# Designing a minibinder against RadC

The target is DNA repair protein RadC from Pasteurellaceae, possibly a single domain of it: MCNFLTSSENLVLEQALLLLEKIMEQHPSYGDTPQFSNPEIVRDYLRMKIATDDRENFVVLFLDNQHKLISSEVLFQGTFNTSAVYPREIIKRALELNAGALILAHNHPSGKSTPSEADKNITFKIKQAAELFDIRVLDHFVVTLKDTFSFVENFIL

The starting minibinder has 90 residues: SREAKREYIKAIKKYYRKAKKAAKDPSKQERFLKNSEGDLTALLKGVKSVEPEKRLEVIFKILLVAFLIIQGNFEEAAEELKKIIEILEA

Predicted complex (target, then binder):
Amino acid sequence: MCNFLTSSENLVLEQALLLLEKIMEQHPSYGDTPQFSNPEIVRDYLRMKIATDDRENFVVLFLDNQHKLISSEVLFQGTFNTSAVYPREIIKRALELNAGALILAHNHPSGKSTPSEADKNITFKIKQAAELFDIRVLDHFVVTLKDTFSFVENFIL
Amino acid sequence: SREAKREYIKAIKKYYRKAKKAAKDPSKQERFLKNSEGDLTALLKGVKSVEPEKRLEVIFKILLVAFLIIQGNFEEAAEELKKIIEILEA
């Protein structure tokens, strides 16, 4: 077993250590229970999680009704051709977890953070399906190495 | 090395047991949270003991644990730590 890291693994580790510090500093007072609502920390987490993968990954952050994080899951993963994202699988998982809200994310291996029309269409379908069950889609992030694109900040949601 | 990996797994199991205790006993939660930045930092730094193909998943689960504990989701954090142990012992 190799006990040392490559250069790219070192970069990921340094980014993870910085992010851990940001997460823990969000509520430095002992005994406090923060809500999962700081968008810059969420953006950093999502970039770490999926931005370096050469496959397209679709991630859902499942939140309770107080917007506390329940689970972070990669639900769909493709090859170089885009894989289908199925609203029914997202809603099924949300119901299993008793989630009241969702944050959606995916990476573009191309490096373009701008959503495609297909990205917009699937986001709308997921939102419509979730609303039937009183589950709110709070945002959708398109993630690249250099930046993130928020649907909410760009008036798409 | 196999020895470094065994010591890493022991460290994760120790932290897992602390998380389980905090989940069961609210009086232990404040101290657990106060110690967690140091404990989680050590777990991240120890990832070099893990097979290369497992390192990213372990890193991201440790970060997920951090999110869960600051939100008071100690039982869920313990479940994620258990999953790390299962990944490493597979």
């Amino acid at each position: 077993m190799c006990n040392f890291l490559t250069s790219s693994e070192n970069l990921v580790l340094e980014q993870a250590l910085l992010l851990l510090e940001k997460i823990m500093e969000q509520h430095p007072s002992y005994g406090d229970t923060p809500q999962f609502s700081n968008p810059e920390i969420v953006r950093d987490y999502l970039r770490m999680k999926i931005a370096t993968d050469d496959r397209e990954n679709f991630v859902v952050l499942f939140l309770d009704n107080q917007h506390k994080l329940i689970s972070s899951e990669v639900l769909f993963q493709g090859t170089f051709n885009t894989s289908a994202v199925y609203p029914r699988e997202i809603i099924k998982r949300a119901l299993e977890l008793n989630a009241g809200a969702l944050i959606l994310a995916h990476n573009h291996p191309s490096g373009k953070s701008t959503p495609s029309e297909a990205d917009k269409n699937i986001t709308f379908k997921i939102k419509q399906a979730a609303e039937l069950f009183d589950i709110r889609v709070l945002d959708h992030f398109v993630v690249t190495l250099k930046d993130t694109f928020s649907f909410v900040e760009n008036f798409i949601l | 090395s196999r020895e470094a990996k065994r010591e890493y797994i022991k460290a994760i199991k120790k932290y897992y047991r602390k998380a389980k205790k905090a989940a069961k006993d609210p009086s232990k939660q404040e101290r657990f949270l106060k110690n967690s930045e140091g404990d989680l930092t050590a777990l991240l730094k120890g990832v070099k003991s893990v097979e290369p193909e497992k390192r990213l998943e372990v890193i991201f689960k440790i970060l997920l644990v951090a999110f869960l504990i600051i939100q008071g989701n100690f039982e869920e954090a313990a479940e994620e730590l258990k999953k790390i142990i299962e990944i490493l012992e597979a």

The site is largely helical. One target stretch presents nonpolar Ala16, Leu17, Leu19, Leu20, Ile23 and Met24, and another presents Tyr45 and Met48 among charged neighbours. The binder meets them with helices 2 and 3.

All structures and binding outcomes here are computational predictions, and none has been measured. Each round makes substitutions in the current lead, the best binder so far.

## Round 1

Problem: What do Ile59Ala and Phe60Gln do in helix 3?

Solution: The variant ranks about level and is not kept. Ala59 loses a faint touch on target Val12 and Ala16. Phe60 lies against target Met48 and Lys49, whereas Gln60 hydrogen-bonds to their backbone, perhaps offsetting the lost ring.

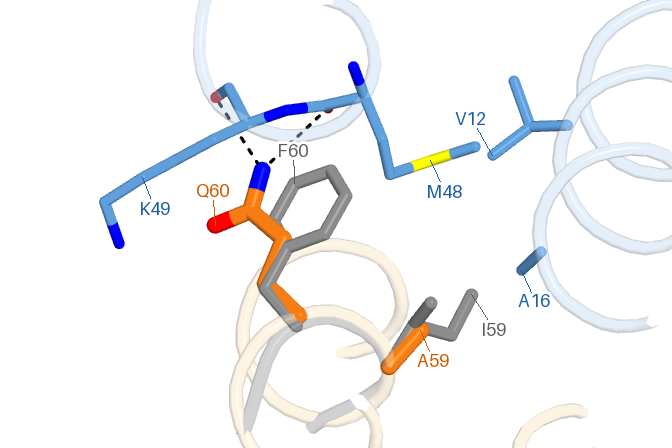
Ile59Ala and Phe60Gln, with old side chains gray, new ones orange, and target Val12, Ala16, Met48 and Lys49 blue. The close-ups each come from a single predicted structure, whose polar contacts are dashed; the description keeps to bonds found in a majority of the models.

## Round 2

Problem: How does Leu56Ile fare in helix 3?

Solution: Predicted affinity is essentially unchanged, so the starting design stays. Moving the side chain's branch trades packing on target Val12 for glancing contact with Thr52 and Leu145. Binder Phe60 also reaches target Leu145, and these changes may balance.

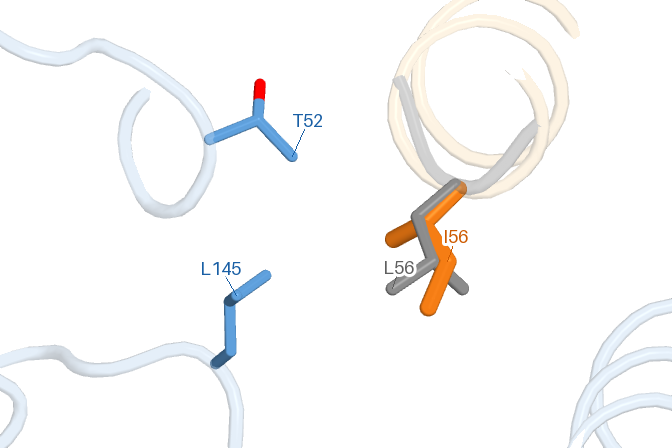
Leu56Ile near target Thr52 and Leu145, with the old binder laid onto the new pose.

## Round 3

Problem: What follows from Glu37Lys in helix 2 with Ile70Val in helix 3?

Solution: The pair ranks lower and is dropped. Lys37 keeps target Met24 and adds a salt bridge to Glu21, while Val70 adds target Gln26 and His27. Binder Leu64 gains target Met48, but binder Ala66 loses target Ile23. These contacts do not clearly explain the decline.

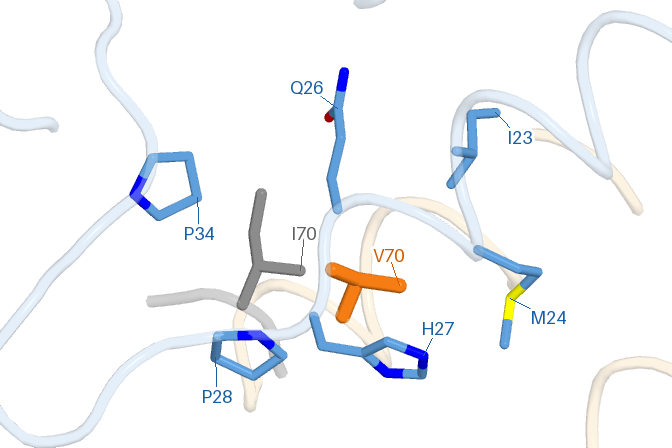
Ile70Val among target Ile23, Met24, Gln26 and His27.

## Round 4

Problem: What does Gln71Met do at the end of helix 3?

Solution: It is superior by the score and becomes the current lead. Gln71 hydrogen-bonds with target Lys68 and Leu69; Met71 instead nestles against target Pro34, Phe36, Tyr45 and Leu69. A flexible nonpolar chain plausibly suits this hydrophobic cluster better than an amide, even though binder Phe67 loses target Ile41.

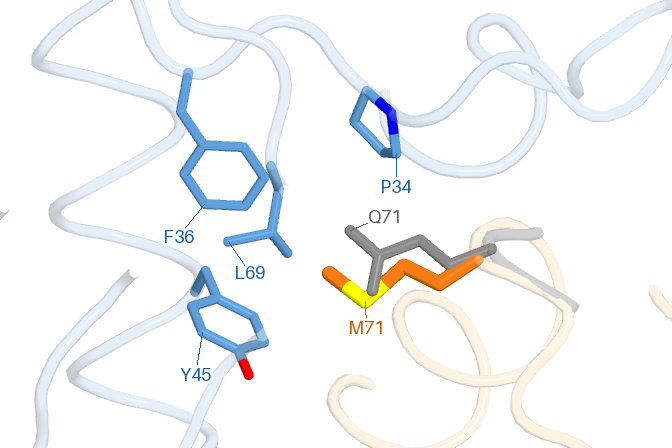
Gln71Met with target Pro34, Phe36, Tyr45 and Leu69, the old binder laid onto the new pose.

## Round 5

Problem: How do Glu57Thr and Ile59Glu fare in helix 3?

Solution: By the model, this variant is far less likely to bind, and it is discarded. It cannot be placed reliably on the target. In the current lead, Glu57 touches target Thr52 and Ile59 grazes target Val12 and Ala16. A charge beside those nonpolar residues may be costly, but neither substitution is tested alone.

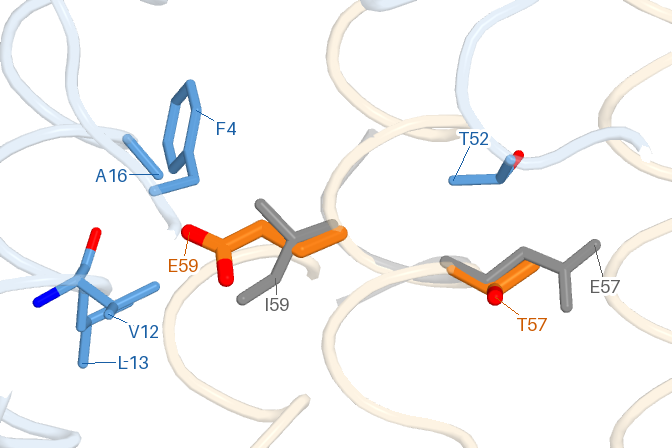
Glu57Thr and Ile59Glu laid onto the earlier pose, near target Val12, Ala16 and Thr52.

## Round 6

Problem: What happens with Glu37Ile in helix 2 and Leu63Ala in helix 3?

Solution: Predicted affinity is far lower, and the current lead stands. No dependable pose emerges. Beforehand, Glu37 touches target Met24, and Leu63 sits among target Ala16, Leu19, Leu20 and Met48. Alanine probably leaves a hollow there, although Glu37Ile may share the blame.

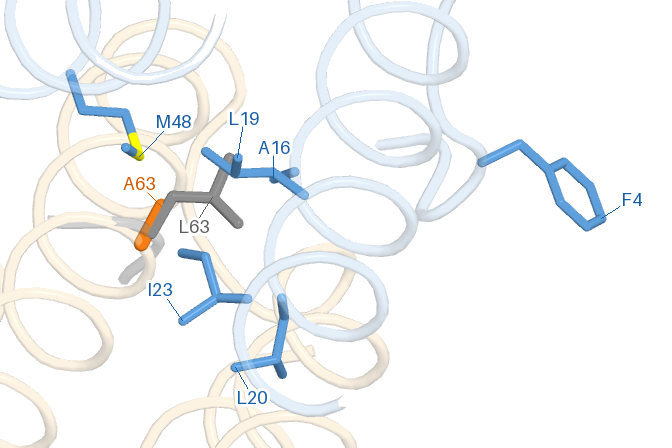
Leu63Ala facing target Ala16, Leu19, Leu20 and Met48.

## Round 7

Problem: What comes of Leu56Ile with Glu57Ile in helix 3?

Solution: The pair ranks higher, and both substitutions enter the current lead. Contacts hardly change: binder position 56 still skims target Val12 and Leu145, and position 57 still meets target Thr52. Isoleucine may suit that threonine's methyl group better than charged glutamate does. Leu56Ile alone is neutral in round 2, which hints at Glu57Ile, but that test uses an earlier design.

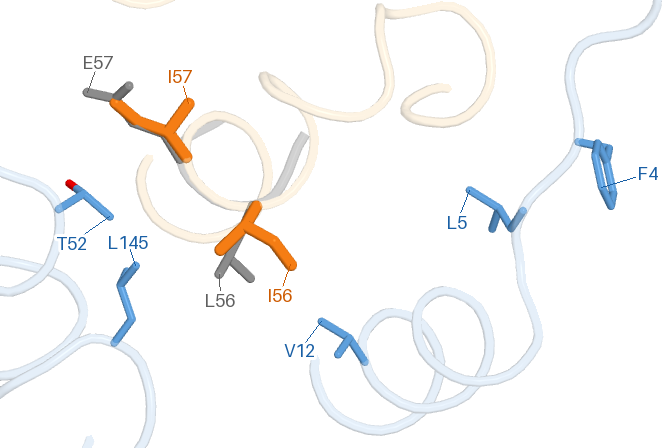
Leu56Ile and Glu57Ile near target Val12, Thr52 and Leu145.

## Round 8

Problem: How does Phe67Trp fare in helix 3?

Solution: It is inferior by the score and is set aside. The larger ring keeps target Ile23 and Tyr45 but exchanges Asp44 and Met48 for Pro34, Phe36 and Ile41. Binder Lys48 gains a hydrogen bond to target Asn10. Tryptophan may crowd the patch that binder Met71 already occupies.

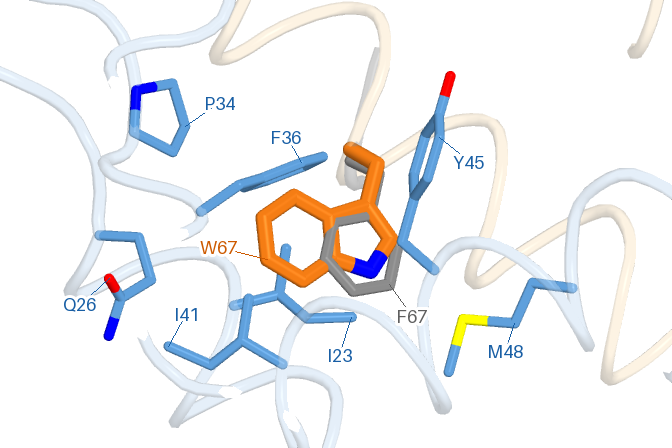
Phe67Trp among target Ile23, Pro34, Phe36, Ile41, Tyr45 and Met48.

## Round 9

Problem: What is the effect of Phe60Leu in helix 3?

Solution: The design ranks far lower and is dropped. Phe60 spans target Arg47, Met48, Thr52 and Leu145, whereas Leu60 meets only target Phe4. Binder Leu33 and Phe67 also lose target His27 and Asp44, respectively. Hydrophobicity alone seems insufficient, and the ring's breadth may matter.

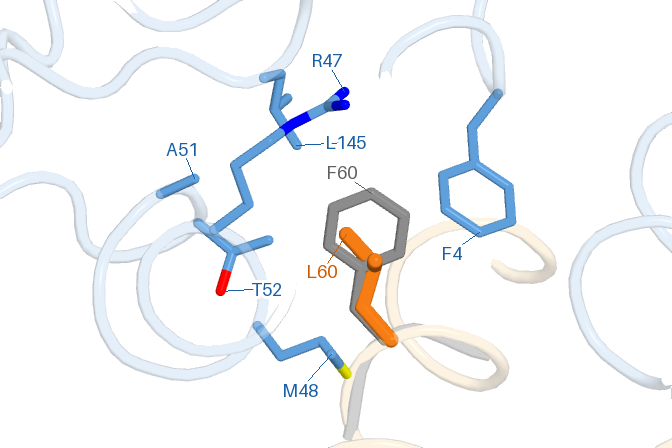
Phe60Leu with target Phe4, Arg47, Met48, Thr52 and Leu145.

## Round 10

Problem: What does Lys48Glu do in helix 2?

Solution: Predicted affinity falls sharply, so lysine stays. Binder Lys48 rests on target Leu5, while glutamate finds no lasting partner. Its shorter chain offers less nonpolar surface, and its negative charge may be unwelcome along the target segment carrying Glu9.

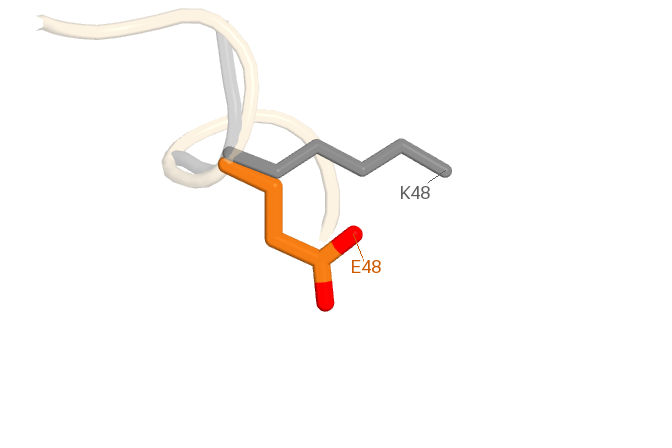
Lys48Glu with the old binder laid onto the new pose and no target residue close enough to draw.

## Round 11

Problem: How do Arg55Met and Phe60Lys fare in helix 3?

Solution: They are far inferior by the score and are not kept. Met55 retains target Leu5 but loses arginine's salt bridge to Glu9 and hydrogen bond to the Phe4 backbone. Lys60 keeps target Met48 and bonds to the Lys49 backbone, giving up Arg47, Thr52 and Leu145. The pose shifts, and binder Ile57 leaves target Thr52. Either substitution could be responsible.

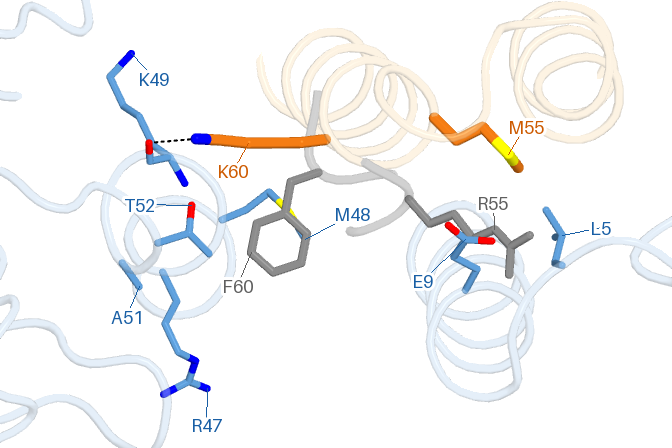
Arg55Met and Phe60Lys near target Leu5, Glu9, Met48 and Lys49.

## Round 12

Problem: What follows from Phe60Val with Leu63Phe in helix 3?

Solution: The model finds binding far less likely, and the pair is discarded. The binder sits differently, with Val60 moving to target Leu20, Ile41 and Asp44. Phe63 keeps target Ala16, Leu19 and Met48 but loses Leu20. A ring at binder position 63 apparently cannot replace the one removed from 60.

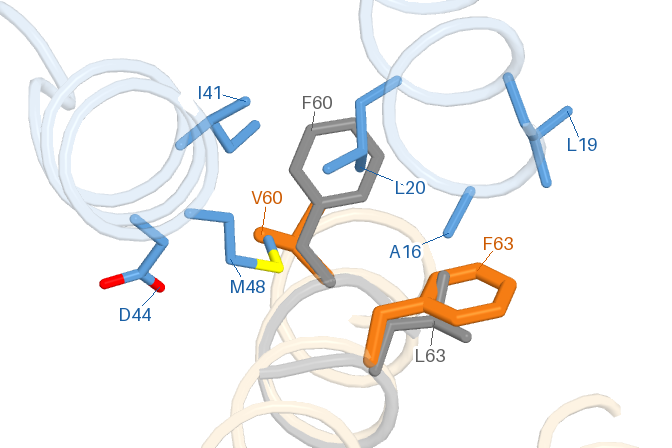
Phe60Val and Leu63Phe with target Ala16, Leu19, Leu20, Ile41, Asp44 and Met48, the old binder laid onto the new pose.

## Round 13

Problem: What does Ile70Val do alone in helix 3?

Solution: It ranks about the same and is not adopted. The smaller valine holds target Ile23 and Met24 and swaps Pro34 for Gln26, while binder Leu33 loses target His27. This tolerance points toward Glu37Lys as the liability in round 3, though the current lead has since changed.

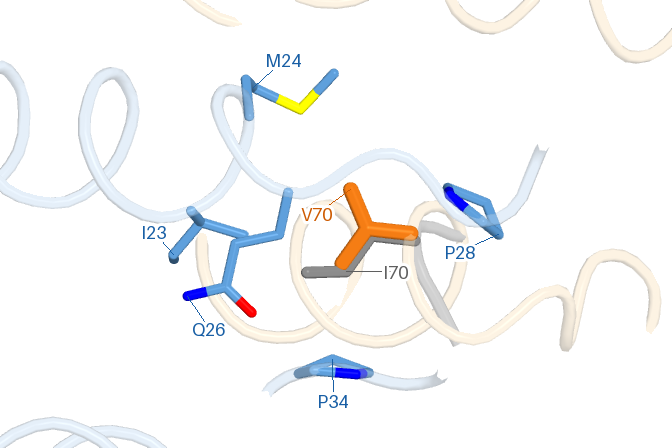
Ile70Val beside target Ile23, Met24, Gln26 and Pro34.

## Round 14

Problem: What is the effect of Phe67Ala in helix 3?

Solution: The variant ranks far lower, so phenylalanine stays. Its ring bridges target Ile23 on one helix and Asp44, Tyr45 and Met48 on another. A methyl group cannot span that gap, which may be why no trustworthy pose is found.

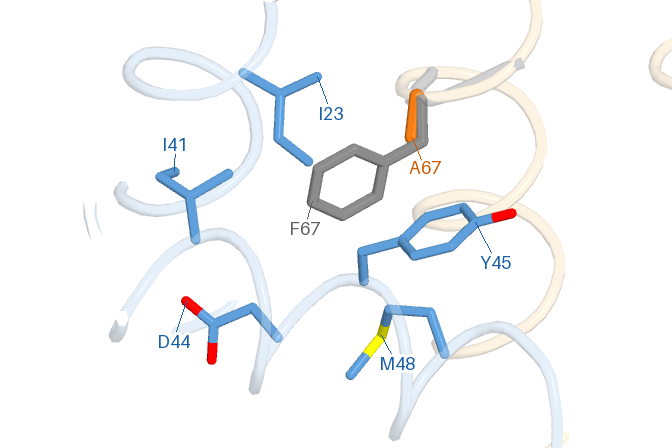
Phe67Ala laid onto the earlier pose, facing target Ile23, Asp44, Tyr45 and Met48.

## Round 15

Problem: How do Leu33Phe and Thr41Tyr fare in helix 2?

Solution: Predicted affinity is comparable, and neither is kept. Phe33 exchanges target His27 for Met24, Pro28, Ser29 and Tyr30. Tyr41 settles on target Leu17 and Leu20, which threonine only brushes. Other contacts form too, but binder Ala66 and Ile69 lose target Ile23 and Met24, respectively, perhaps cancelling the gains.

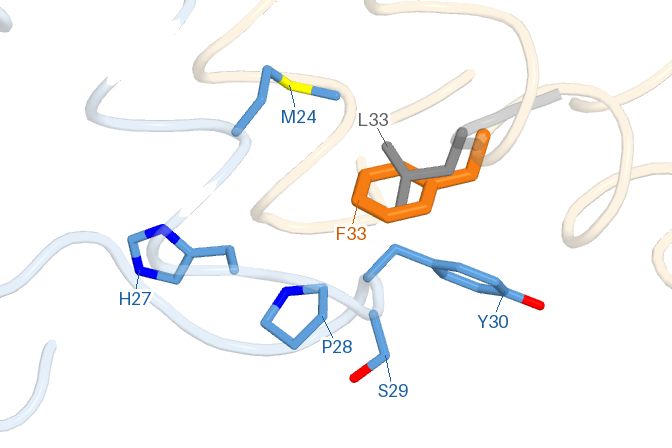
Leu33Phe near target Met24, His27, Pro28, Ser29 and Tyr30.

## Round 16

Problem: What does Ile70Leu do in helix 3?

Solution: By the score it is inferior, and isoleucine stays. Leu70 keeps target Ile23 and Met24 but trades Pro34 for Gln26, His27 and Pro28. Binder Leu33 and Ile69 lose target His27 and Met24, respectively. Since valine is tolerated, branching next to the backbone may fit best here.

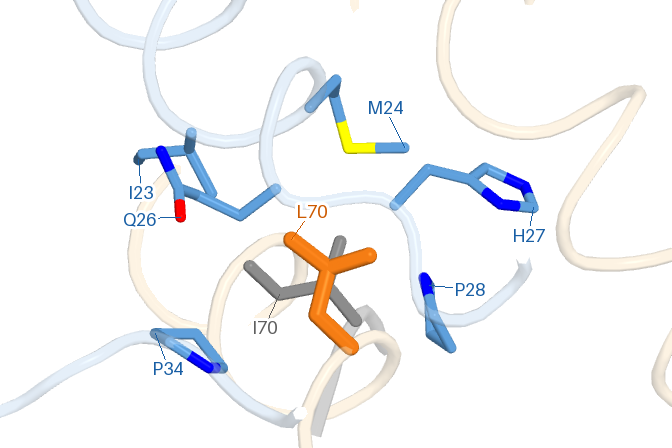
Ile70Leu among target Ile23, Met24, Gln26, His27, Pro28 and Pro34.

## Round 17

Problem: How does Glu37Ser fare in helix 2?

Solution: The ranking hardly moves, and the current lead stands. Serine touches target Met24 as glutamate does, although binder Leu33 loses target His27. Neither glutamate's length nor its charge appears necessary.

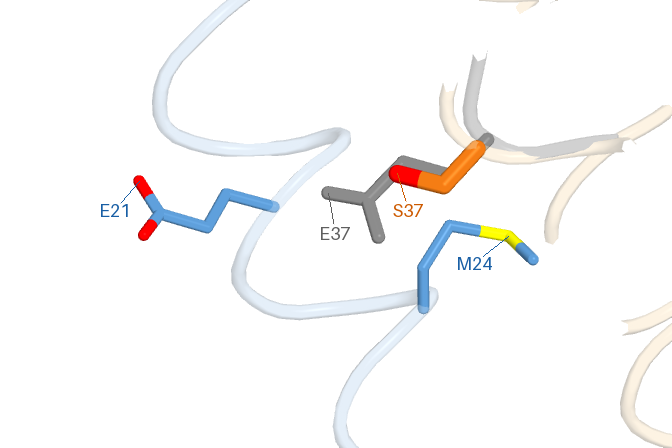
Glu37Ser beside target Glu21 and Met24.

## The final design

The overall best comes from round 7. It carries Leu56Ile, Glu57Ile and Gln71Met, ranks far higher than the start, and has a confidently predicted interface.

Final sequence: SREAKREYIKAIKKYYRKAKKAAKDPSKQERFLKNSEGDLTALLKGVKSVEPEKRIIVIFKILLVAFLIIMGNFEEAAEELKKIIEILEA

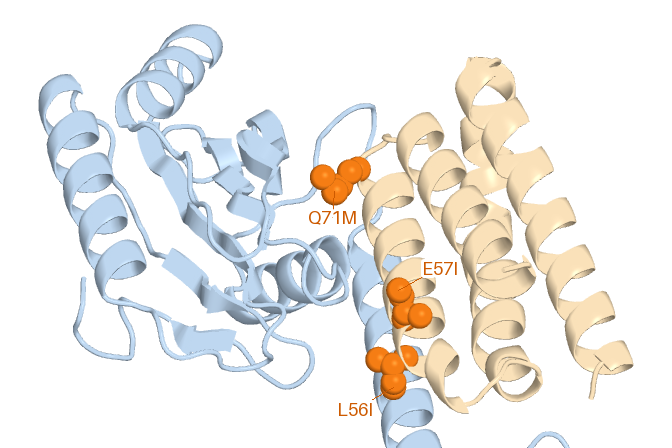
The final complex, with the target pale blue, the binder pale orange, and side chains that differ from the start as orange spheres.

## What this target wants from a binder

The predictions favor a nonpolar face on binder helix 3, supported by Leu40 and Leu44 on helix 2. They prefer phenylalanine at position 67, between target Ile23 and Tyr45, and methionine at 71, against target Pro34 and Phe36. Position 70 takes isoleucine or valine. Phenylalanine suits position 60, beside target Met48, although glutamine paired with Ile59Ala is tolerated in the starting design. Binder Leu63, Ile56 and Ile57 are also favored, on evidence from paired substitutions.

Near the target's N-terminus, the predictions favor long, positively charged side chains: binder Lys48 against target Leu5, and probably binder Arg55 paired with target Glu9. Binder positions 33, 37 and 41 allow some variation, but extra contacts there bring no evident gain.

The predictions argue against alanine or tryptophan at binder position 67, leucine at 60 or 70, and glutamate at 48 and possibly 59. On this surface, side-chain shape appears to matter as well as hydrophobicity.